Mutating a nanobody against a DUF4440 domain-containing protein

The target was a DUF4440 domain-containing protein from Valvatida, possibly a single domain of it: MEGAKAAIEAKKAEWKRHFEENNLKAIGEIYAVDCKLLPHGKPTVHGRHDIPDGLKELRMKGTTSLSWETDELGPMTGNGDVIFELGNYKFLKSDGSSVTEGKHVVIWKKASNGYEMYIDIFNENK

The starting nanobody, numbered sequentially along its chain, was: QVQLQESGGGLVQAGGSLRLSCAASGNIGSRNSMGWYRQAPGKEREFVAAINSLGMTFYADSVKGRFTISRDNAKNTVYLQMNSLKPEDTAVYYCASDLDEYWGQGTQVTVSS

Computed backbone of the complex, before any changes:
């Protein structure tokens, strides 16, 4: 599983960039085709094509950027095919103030060109 | 920052045993994954064993049943017990943390026939 950390961090940077550019369609491409997004207070979003709709409420709350803090990336298989992520996030306004903060768990699956988000659950602290 | 220090390497005859230790500083304890990799001369570095924050352990097929990874969270230390060693196990063994973000300097294990 050498190289997994760098590959996952690259996808997270891509996710952040697309969110800041308001390109929610591009964020969907980071997810597995059969992914699940579990947003706070909302029903599960099924599949890559519905990721943009699952995320648009965050944009409607006035968020324009985000920051992450990764607590752990750990293996769930010996070959690195499945990696779990524990972490924290802040969604921010343009002035840098926080709109919402929370924690997330992501299940990453290895794919032909790195890793894809398979399960992504986030939960607001308040 | 995380710093990793391996110890316990050496020369051992085939069929013998060694225990490697990796002491971590920077308070990475039980919340981070830890693992062992090895690199033999002329080969790419390969996965040996890992333990995650849940205590699940994983092994390369070549070492299953012979090697055991464990950790002591109070000492921030991960161990690799290597039994039934073979000449093919000869390598520099590296400890890694947070998958492959932090690395120790490595410890030499040499298994003589």
């Amino acid at each position: 599983m050498e190289g997994a950390k760098a590959a996952i961090e690259a996808k997270k940077a891509e996710w952040k960039r697309h969110f800041e550019e308001n390109n929610l369609k591009a964020i969907g491409e980071i997810y597995a085709v059969d992914c699940k997004l579990l947003p706070h207070g909302k029903p599960t979003v099924h599949g890559r094509h519905d990721i943009p709709d699952g995320l648009k409420e965050l944009r409607m709350k006035g968020t324009t950027s985000l920051s992450w803090e990764t607590d752990e990336l750990g293996p769930m298989t010996g070959n690195g095919d499945v990696i779990f992520e524990l972490g924290n996030y802040k969604f921010l306004k343009s002035d840098g103030s926080s709109v919402t903060e929370g924690k997330h768990v992501v299940i990453w699956k290895k794919a032909s060109n790195g890793y894809e988000m398979y399960i992504d659950i986030f939960n607001e602290n308040k | 920052q995380v710093q990793l220090q391996e110890s316990g390497g050496g020369l051992v005859q085939a069929g013998g045993s060694l225990r490697l230790s990796c002491a971590a500083s920077g308070n990475i304890g039980s919340r981070n994954s830890m693992g062992w990799y090895r690199q033999a001369p002329g080969k790419e570095r390969e996965f040996v064993a890992a333990i995650n924050s849940l205590g699940m352990t994983f092994y390369a097929d070549s070492v299953k049943g012979r090697f055991t990874i464990s950790r002591d969270n109070a000492k921030n230390t991960v161990y690799l017990q290597m039994n039934s060693l073979k000449p093919e196990d000869t390598a520099v063994y590296y400890c890694a943390s947070d998958l492959d973000e932090y690395w120790g300097q490595g410890t030499q294990v040499t298994v003589s026939s």

All structures and effects described here were computed, and none has been confirmed by experiment.

The first round made the mutation p.Ser53Arg in the binder's CDR2, where the serine hydrogen-bonded to the target's Glu72 through both backbone and side chain. The variant's predicted grip on the target was far looser, and the starting design stayed as the running best. No reliable bound structure emerged. Arginine might seem a natural partner for glutamate, but it was probably too long to replace a short, close-range hydrogen bond.

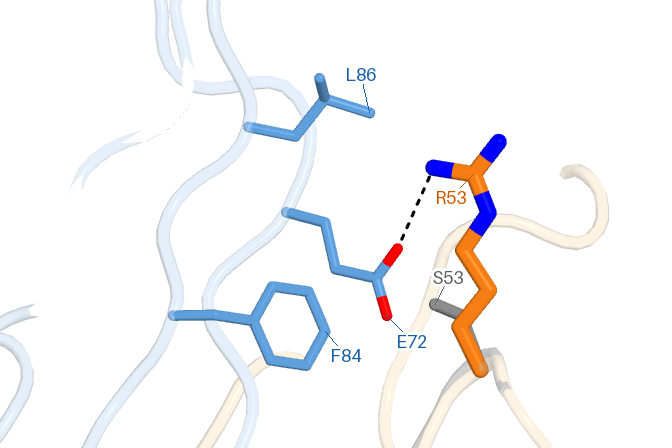
Close-up of p.Ser53Arg, with the old side chain in gray, the new one in orange, and target residues Glu72, Phe84 and Leu86 in blue. These views use one predicted model apiece and draw its polar contacts as dashes; the text follows the consensus of the predictions, so the two can differ.

Next came p.Phe58Thr, also in CDR2, where the ring lay against the target from Pro75 through the loop of Met76, Thr77 and Gly78. With threonine there, engagement was expected to be severely impaired, and the phenylalanine stayed. The binder could not be placed with confidence. A small, partly polar side chain presumably offered this loop too little hydrophobic surface.

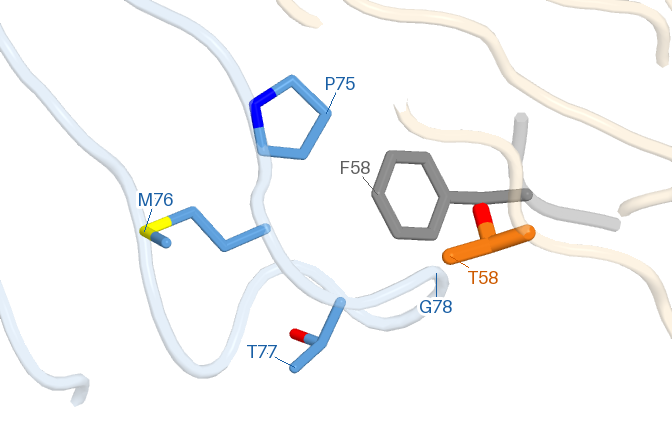
Close-up of p.Phe58Thr with target residues Pro75, Met76, Thr77 and Gly78.

The third round tried p.Asp98Asn in CDR3, where the aspartate only grazed the target's Lys5 and Leu73. The predicted consequence was strengthened binding, and this became the running best. Asn98 rested against the target's Glu72 and hydrogen-bonded to the backbone of Leu73. The binder's Ser33 traded its bond to Leu73 for one to Glu72, while its Asn52 and Asp100 lost some contact. The amide probably helped by supplying a donor for the strand's backbone and removing a negative charge near the target's Asp71 and Glu72.

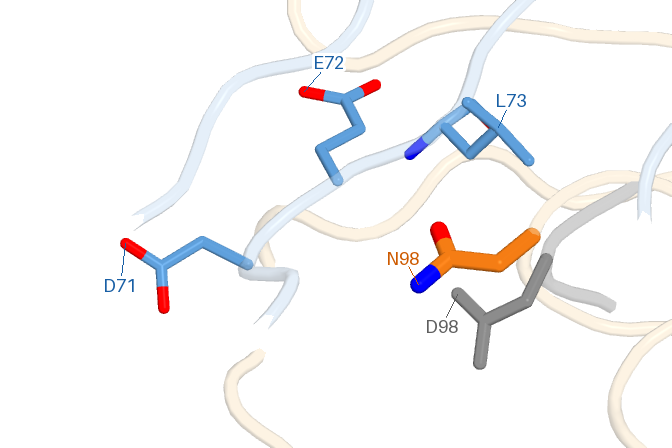
Close-up of p.Asp98Asn with target residues Asp71, Glu72 and Leu73.

The mutations p.Asn98His/p.Leu99Val altered that asparagine and its CDR3 neighbor, a leucine nestled among the target's Ala4, Leu73, Gly74 and Ile83. In this binder, the pair reduced predicted binding and was dropped. The complex had no dependable arrangement. Histidine may have missed the backbone bond, or valine may have fallen short of the hydrophobic patch.

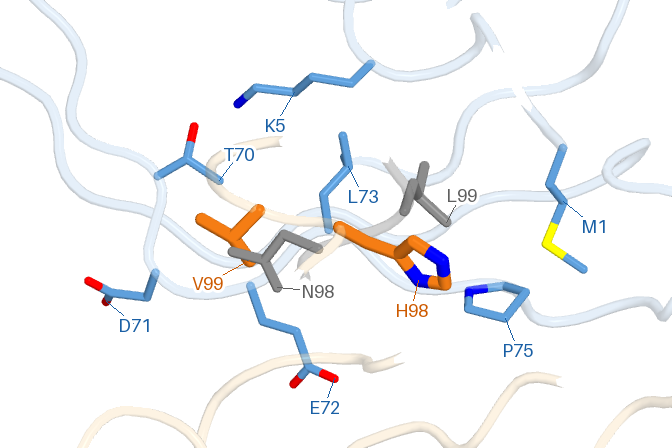
Close-up of p.Asn98His/p.Leu99Val, overlaid on the earlier pose, with target residues including Asp71, Glu72 and Leu73.

One position along, p.Asp100Asn changed a CDR3 residue that hydrogen-bonded to the backbone of the target's Gly3. It weakened modelled binding, so the aspartate remained. Asn100 made no consistent contact, and the binder's Tyr37 came away from the target's Glu2. The amide may have been a poorer partner than the carboxylate for backbone NH groups near the start of the target's helix.

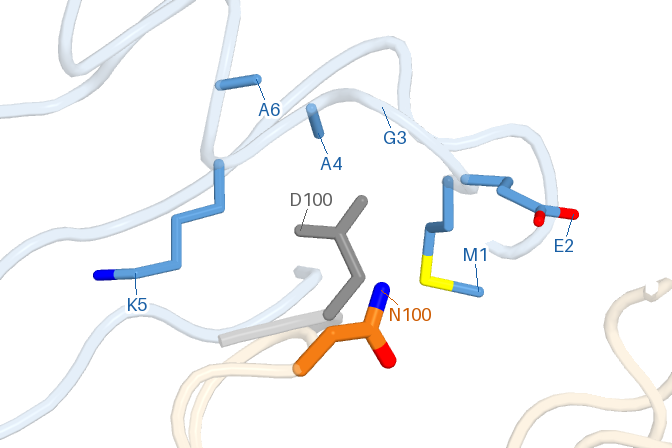
Close-up of p.Asp100Asn with the target segment from Met1 to Ala6.

Round six made p.Ser53Thr, at the CDR2 serine bonded to the target's Glu72. The predicted grip was about as tight as before, and the running best was unchanged. Thr53 kept both kinds of hydrogen bond and also leaned on Glu72, while the binder's Leu99 reached the target's Pro75. Together with the arginine result, this suggested that a short side chain with a hydroxyl suited the site, an extra methyl making little difference.

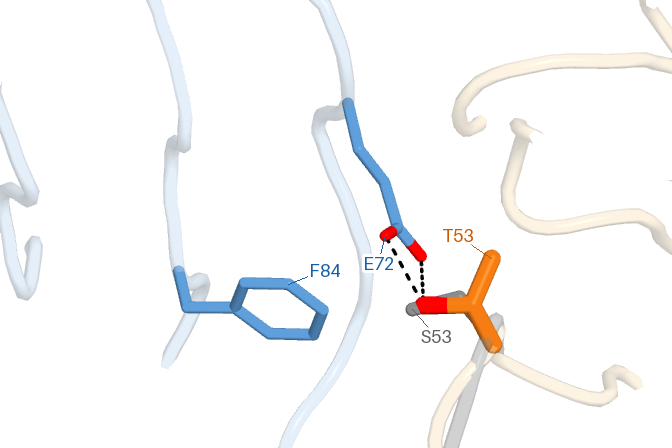
Close-up of p.Ser53Thr with target residues Glu72 and Phe84.

Then p.Phe58Ile replaced the CDR2 ring spanning the target's Pro75 to Gly78. Engagement was expected to be enhanced, and the isoleucine was carried forward. Ile58 touched only Met76 and Thr77, but the binder's Phe47 gained contact with Pro75 and Gly78, and its Ala50 with Pro75. The binder gave up Asn52's bond to the Pro75 backbone and Tyr37's contact with Glu2. A compact hydrophobe apparently let its neighbors settle closer. Since threonine is also beta-branched, nonpolar bulk seemed to matter more than branching.

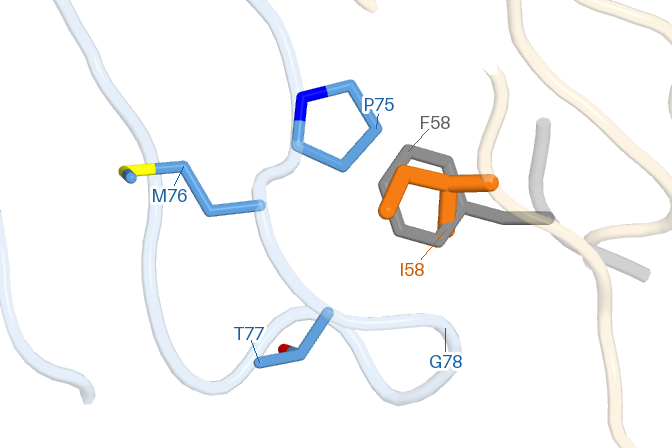
Close-up of p.Phe58Ile with target residues Pro75, Met76, Thr77 and Gly78.

Round eight combined p.Asn32Arg/p.Asp100Ser. Asn32, in CDR1, skimmed the target's Asp71 and Glu72, while Asp100 now lay against Glu2 and Gly3 and bonded to the backbone of Gly3 and Ala4. The computed consequence was stronger binding, giving a new running best. Arg32 stayed peripheral and Ser100 only brushed the target's Lys5, so Asp100's bonds were not indispensable. The binder's Asn98 gained a bond to the Asp71 backbone and Leu99 met Lys5, though Ser33 lost a bond to Glu72 and Trp103 left Glu2. A more positive binder may have suited this acidic surface, but neither mutation could be credited alone.

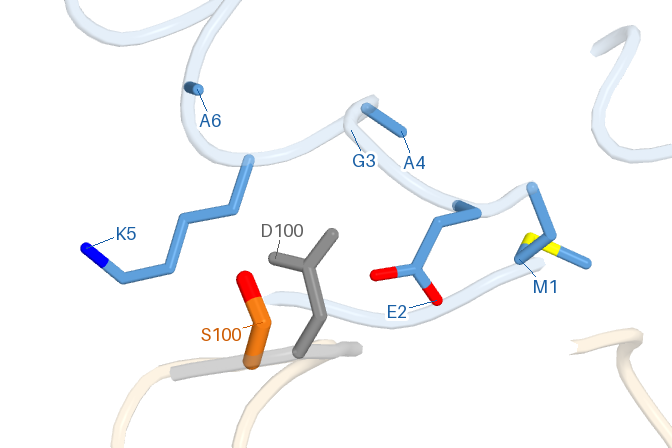
Close-up of p.Asp100Ser with the target segment from Met1 to Ala6.

The mutations p.Arg31Met/p.Ala50Val/p.Ser100Gln involved all three CDRs. Arg31 was at the fringe of the target's Asp71 and Glu72, Ala50 sat on Pro75, and Ser100 was near Lys5. In this binder, the set sharply reduced predicted binding and was discarded. With no trustworthy complex, the cause was open: crowding at Pro75, a lost positive charge or the longer glutamine could each have contributed.

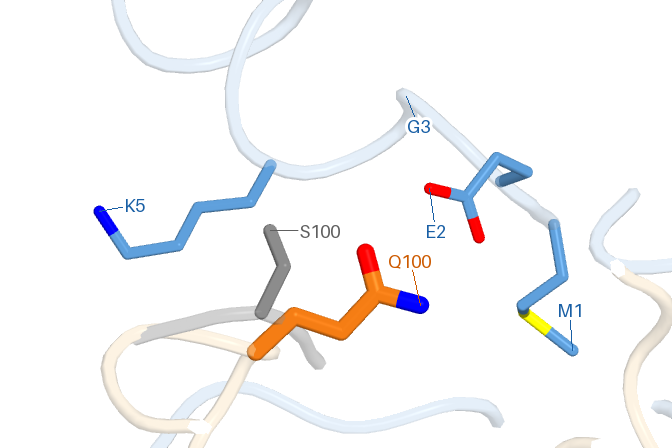
Close-up of p.Ser100Gln, overlaid on the earlier pose, with target residues Met1, Glu2, Gly3 and Lys5.

In round ten, p.Ser33Leu/p.Ser53Gln/p.Asn98Ile changed both serines that held the target's Glu72, along with the asparagine bonded to the backbone of Asp71 and Leu73. The combination greatly weakened computed binding and was not kept. No convincing binding mode was found. Larger side chains probably crowded the strand, and isoleucine could not supply the amide's bonds, though the effects were not separable.

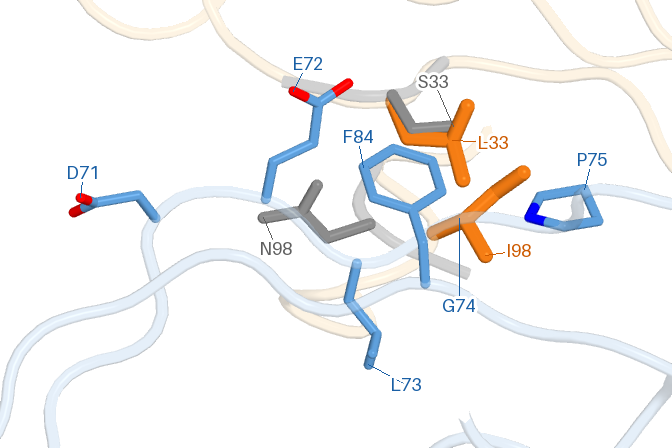
Close-up of p.Ser33Leu/p.Asn98Ile, overlaid on the earlier pose, with target residues Asp71 to Pro75 and Phe84.

The mutation p.Glu101Trp replaced a CDR3 glutamate resting against the target's Lys5. The variant's modelled grip was looser, so the glutamate stayed. Trp101 touched the target's Lys5, Glu9 and Thr70, and the binder's Leu99 gained a backbone bond with Leu73, but the salt bridge from framework Arg45 to the target's Glu2 disappeared. The added surface apparently did not make up for that loss and for removing an acid beside Lys5.

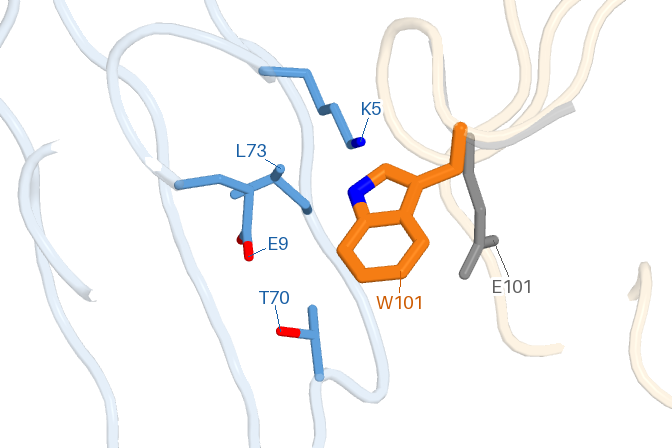
Close-up of p.Glu101Trp with target residues Lys5, Glu9, Thr70 and Leu73.

Round twelve tried p.Arg32Ile/p.Asn98Asp, changing the CDR1 arginine near the target's Asp71 and Glu72 and the CDR3 amide bonded to that strand. Engagement was expected to be badly impaired, and both mutations were dropped. The binder's position was uncertain. Both made it more negative beside two target acids, and aspartate lacks the amide's donor. The starting design had accommodated Asp98, however, so it need not explain the whole loss.

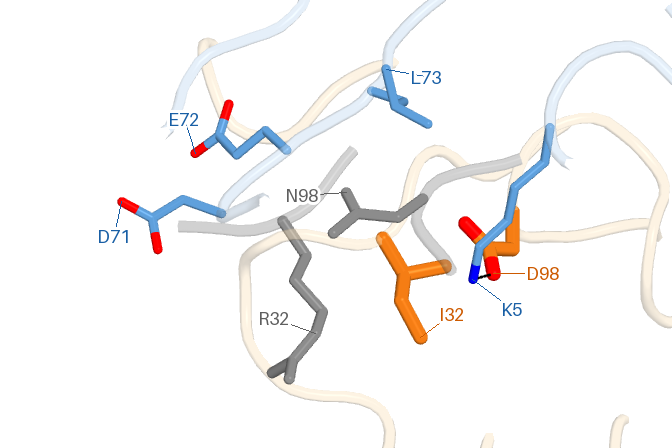
Close-up of p.Arg32Ile/p.Asn98Asp with target residues Lys5, Asp71, Glu72 and Leu73.

Next, p.Tyr59His changed a CDR2 residue that scarcely reached the target's Gly78. The predicted consequence was roughly preserved binding, and the running best kept its tyrosine. His59 made no lasting contact, consistent with a position at the margin of the interface.

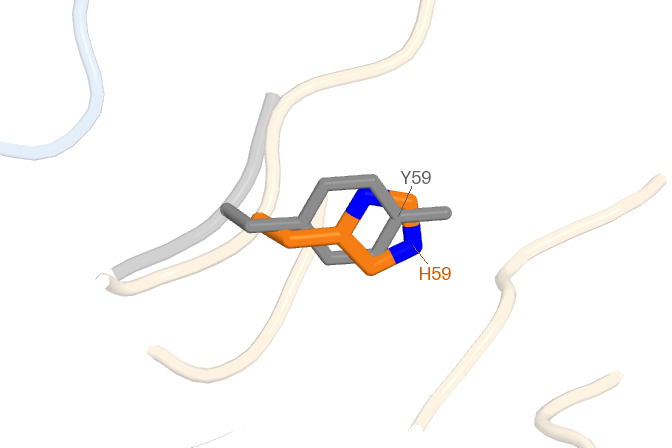
Close-up of p.Tyr59His, with no target residue near enough to be drawn.

Round fourteen brought p.Gly29Val/p.Ser33Ala/p.Leu99Ile. In CDR1, Gly29 had no regular target contact, and Ser33 lay against the target's Glu72 and bonded to it through its own backbone. Leu99 touched the target's Met1, Ala4, Lys5, Leu73, Gly74 and Ile83. In this binder, the trio boosted predicted binding and became the running best. Val29 stayed clear of the target, and Ala33 kept the backbone bond, which needs no hydroxyl. Ile99 retained Leu73, Gly74 and Ile83 and exchanged the rest for Glu2, which framework Tyr37 and Trp103 also regained. A better fit at the target's N-terminus was plausible, but no single mutation was isolated.

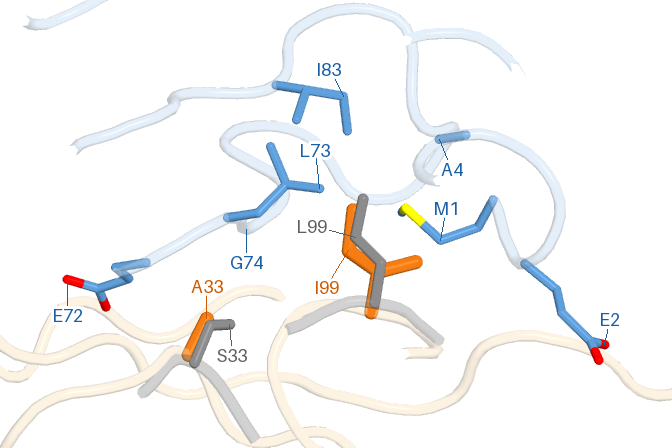
Close-up of p.Ser33Ala/p.Leu99Ile with target residues including Glu2, Glu72, Leu73, Gly74 and Ile83.

The mutation p.Asn98Leu replaced the CDR3 amide that lay along the target's Glu72 and Leu73 and bonded to the backbone of Asp71 and Leu73. It weakened predicted binding drastically and was set aside. No credible complex was obtained. Leucine is close to asparagine in shape but has no side-chain hydrogen bonding, so this single change pointed to those bonds as an anchor.

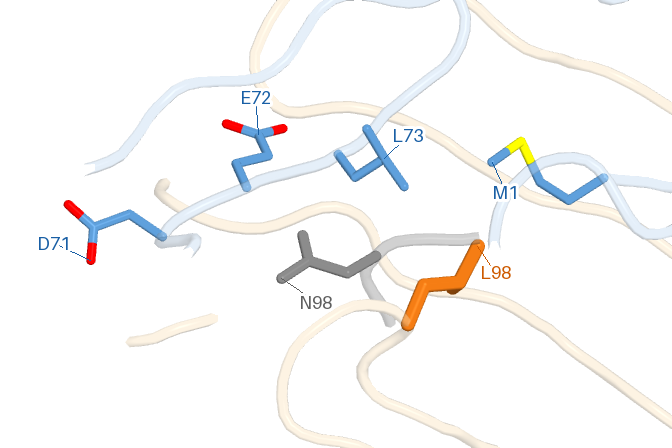
Close-up of p.Asn98Leu with target residues Met1, Asp71, Glu72 and Leu73.

Then p.Ala50Gln/p.Ile58Gly/p.Asn98Asp altered the binder's contacts with the target's Pro75, with Met76 and Thr77, and with the Asp71 to Leu73 strand, respectively. The predicted grip was far looser, and the running best stood. The binder found no well-defined position. Glutamine may have crowded the proline, glycine offered the loop no side chain, and aspartate removed a donor, so blame could not be assigned.

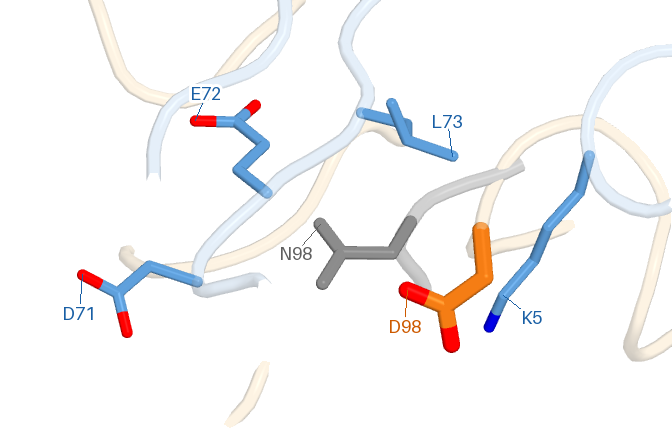
Close-up of p.Asn98Asp with target residues Lys5, Asp71, Glu72 and Leu73.

Round seventeen made p.Asn98Tyr/p.Ile99Met, at the CDR3 amide bonded to the target's strand and the isoleucine touching its Glu2, Leu73, Gly74 and Ile83. Engagement was expected to be heavily impaired, and neither mutation was kept. The bound arrangement was again unresolved. Losing the amide seemed a likely cause, given the leucine result, though methionine may have contributed.

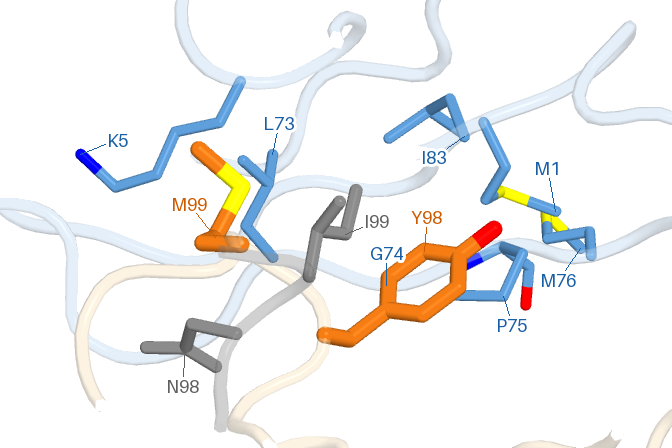
Close-up of p.Asn98Tyr/p.Ile99Met, overlaid on the earlier pose, with target residues including Leu73, Gly74, Pro75 and Ile83.

The best design overall came from round fourteen and carried p.Gly29Val/p.Asn32Arg/p.Ser33Ala/p.Phe58Ile/p.Asp98Asn/p.Leu99Ile/p.Asp100Ser. It was predicted to bind far better than the starting nanobody, with a confidently modelled interface. Its sequence was: QVQLQESGGGLVQAGGSLRLSCAASGNIVSRRAMGWYRQAPGKEREFVAAINSLGMTIYADSVKGRFTISRDNAKNTVYLQMNSLKPEDTAVYYCASNISEYWGQGTQVTVSS

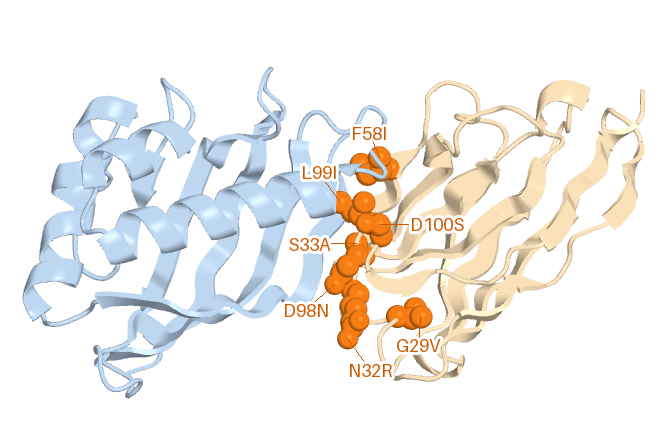
The final complex, with the target in pale blue, the binder in pale orange, and side chains that differ from the start as orange spheres.

Against this target, the predictions favor compact polar groups along the strand from Asp71 to Leu73, with hydrophobic contact beside them. On the binder, that means asparagine at 98 to bond with the strand's backbone, and serine or threonine at 53 and a small residue at 33 to hold the target's Glu72. They favor isoleucine or leucine at 99 against the target's Leu73, Gly74 and Ile83, isoleucine at 58 against Met76 and Thr77, and the binder's Phe47 and a small Ala50 over Pro75. At the target's N-terminus, the favored design surrounds Glu2 with Tyr37, Arg45, Ser100 and Trp103, and keeps Glu101 beside Lys5.

The predictions disfavor replacing the binder's Asn98, or placing a long side chain at 53, a small polar one at 58, asparagine at 100 or tryptophan at 101. Extra bulk at 33 or 50 and loss of the CDR1 arginines also look risky, though these were seen only in combinations. More contacts did not by themselves mean better predicted binding.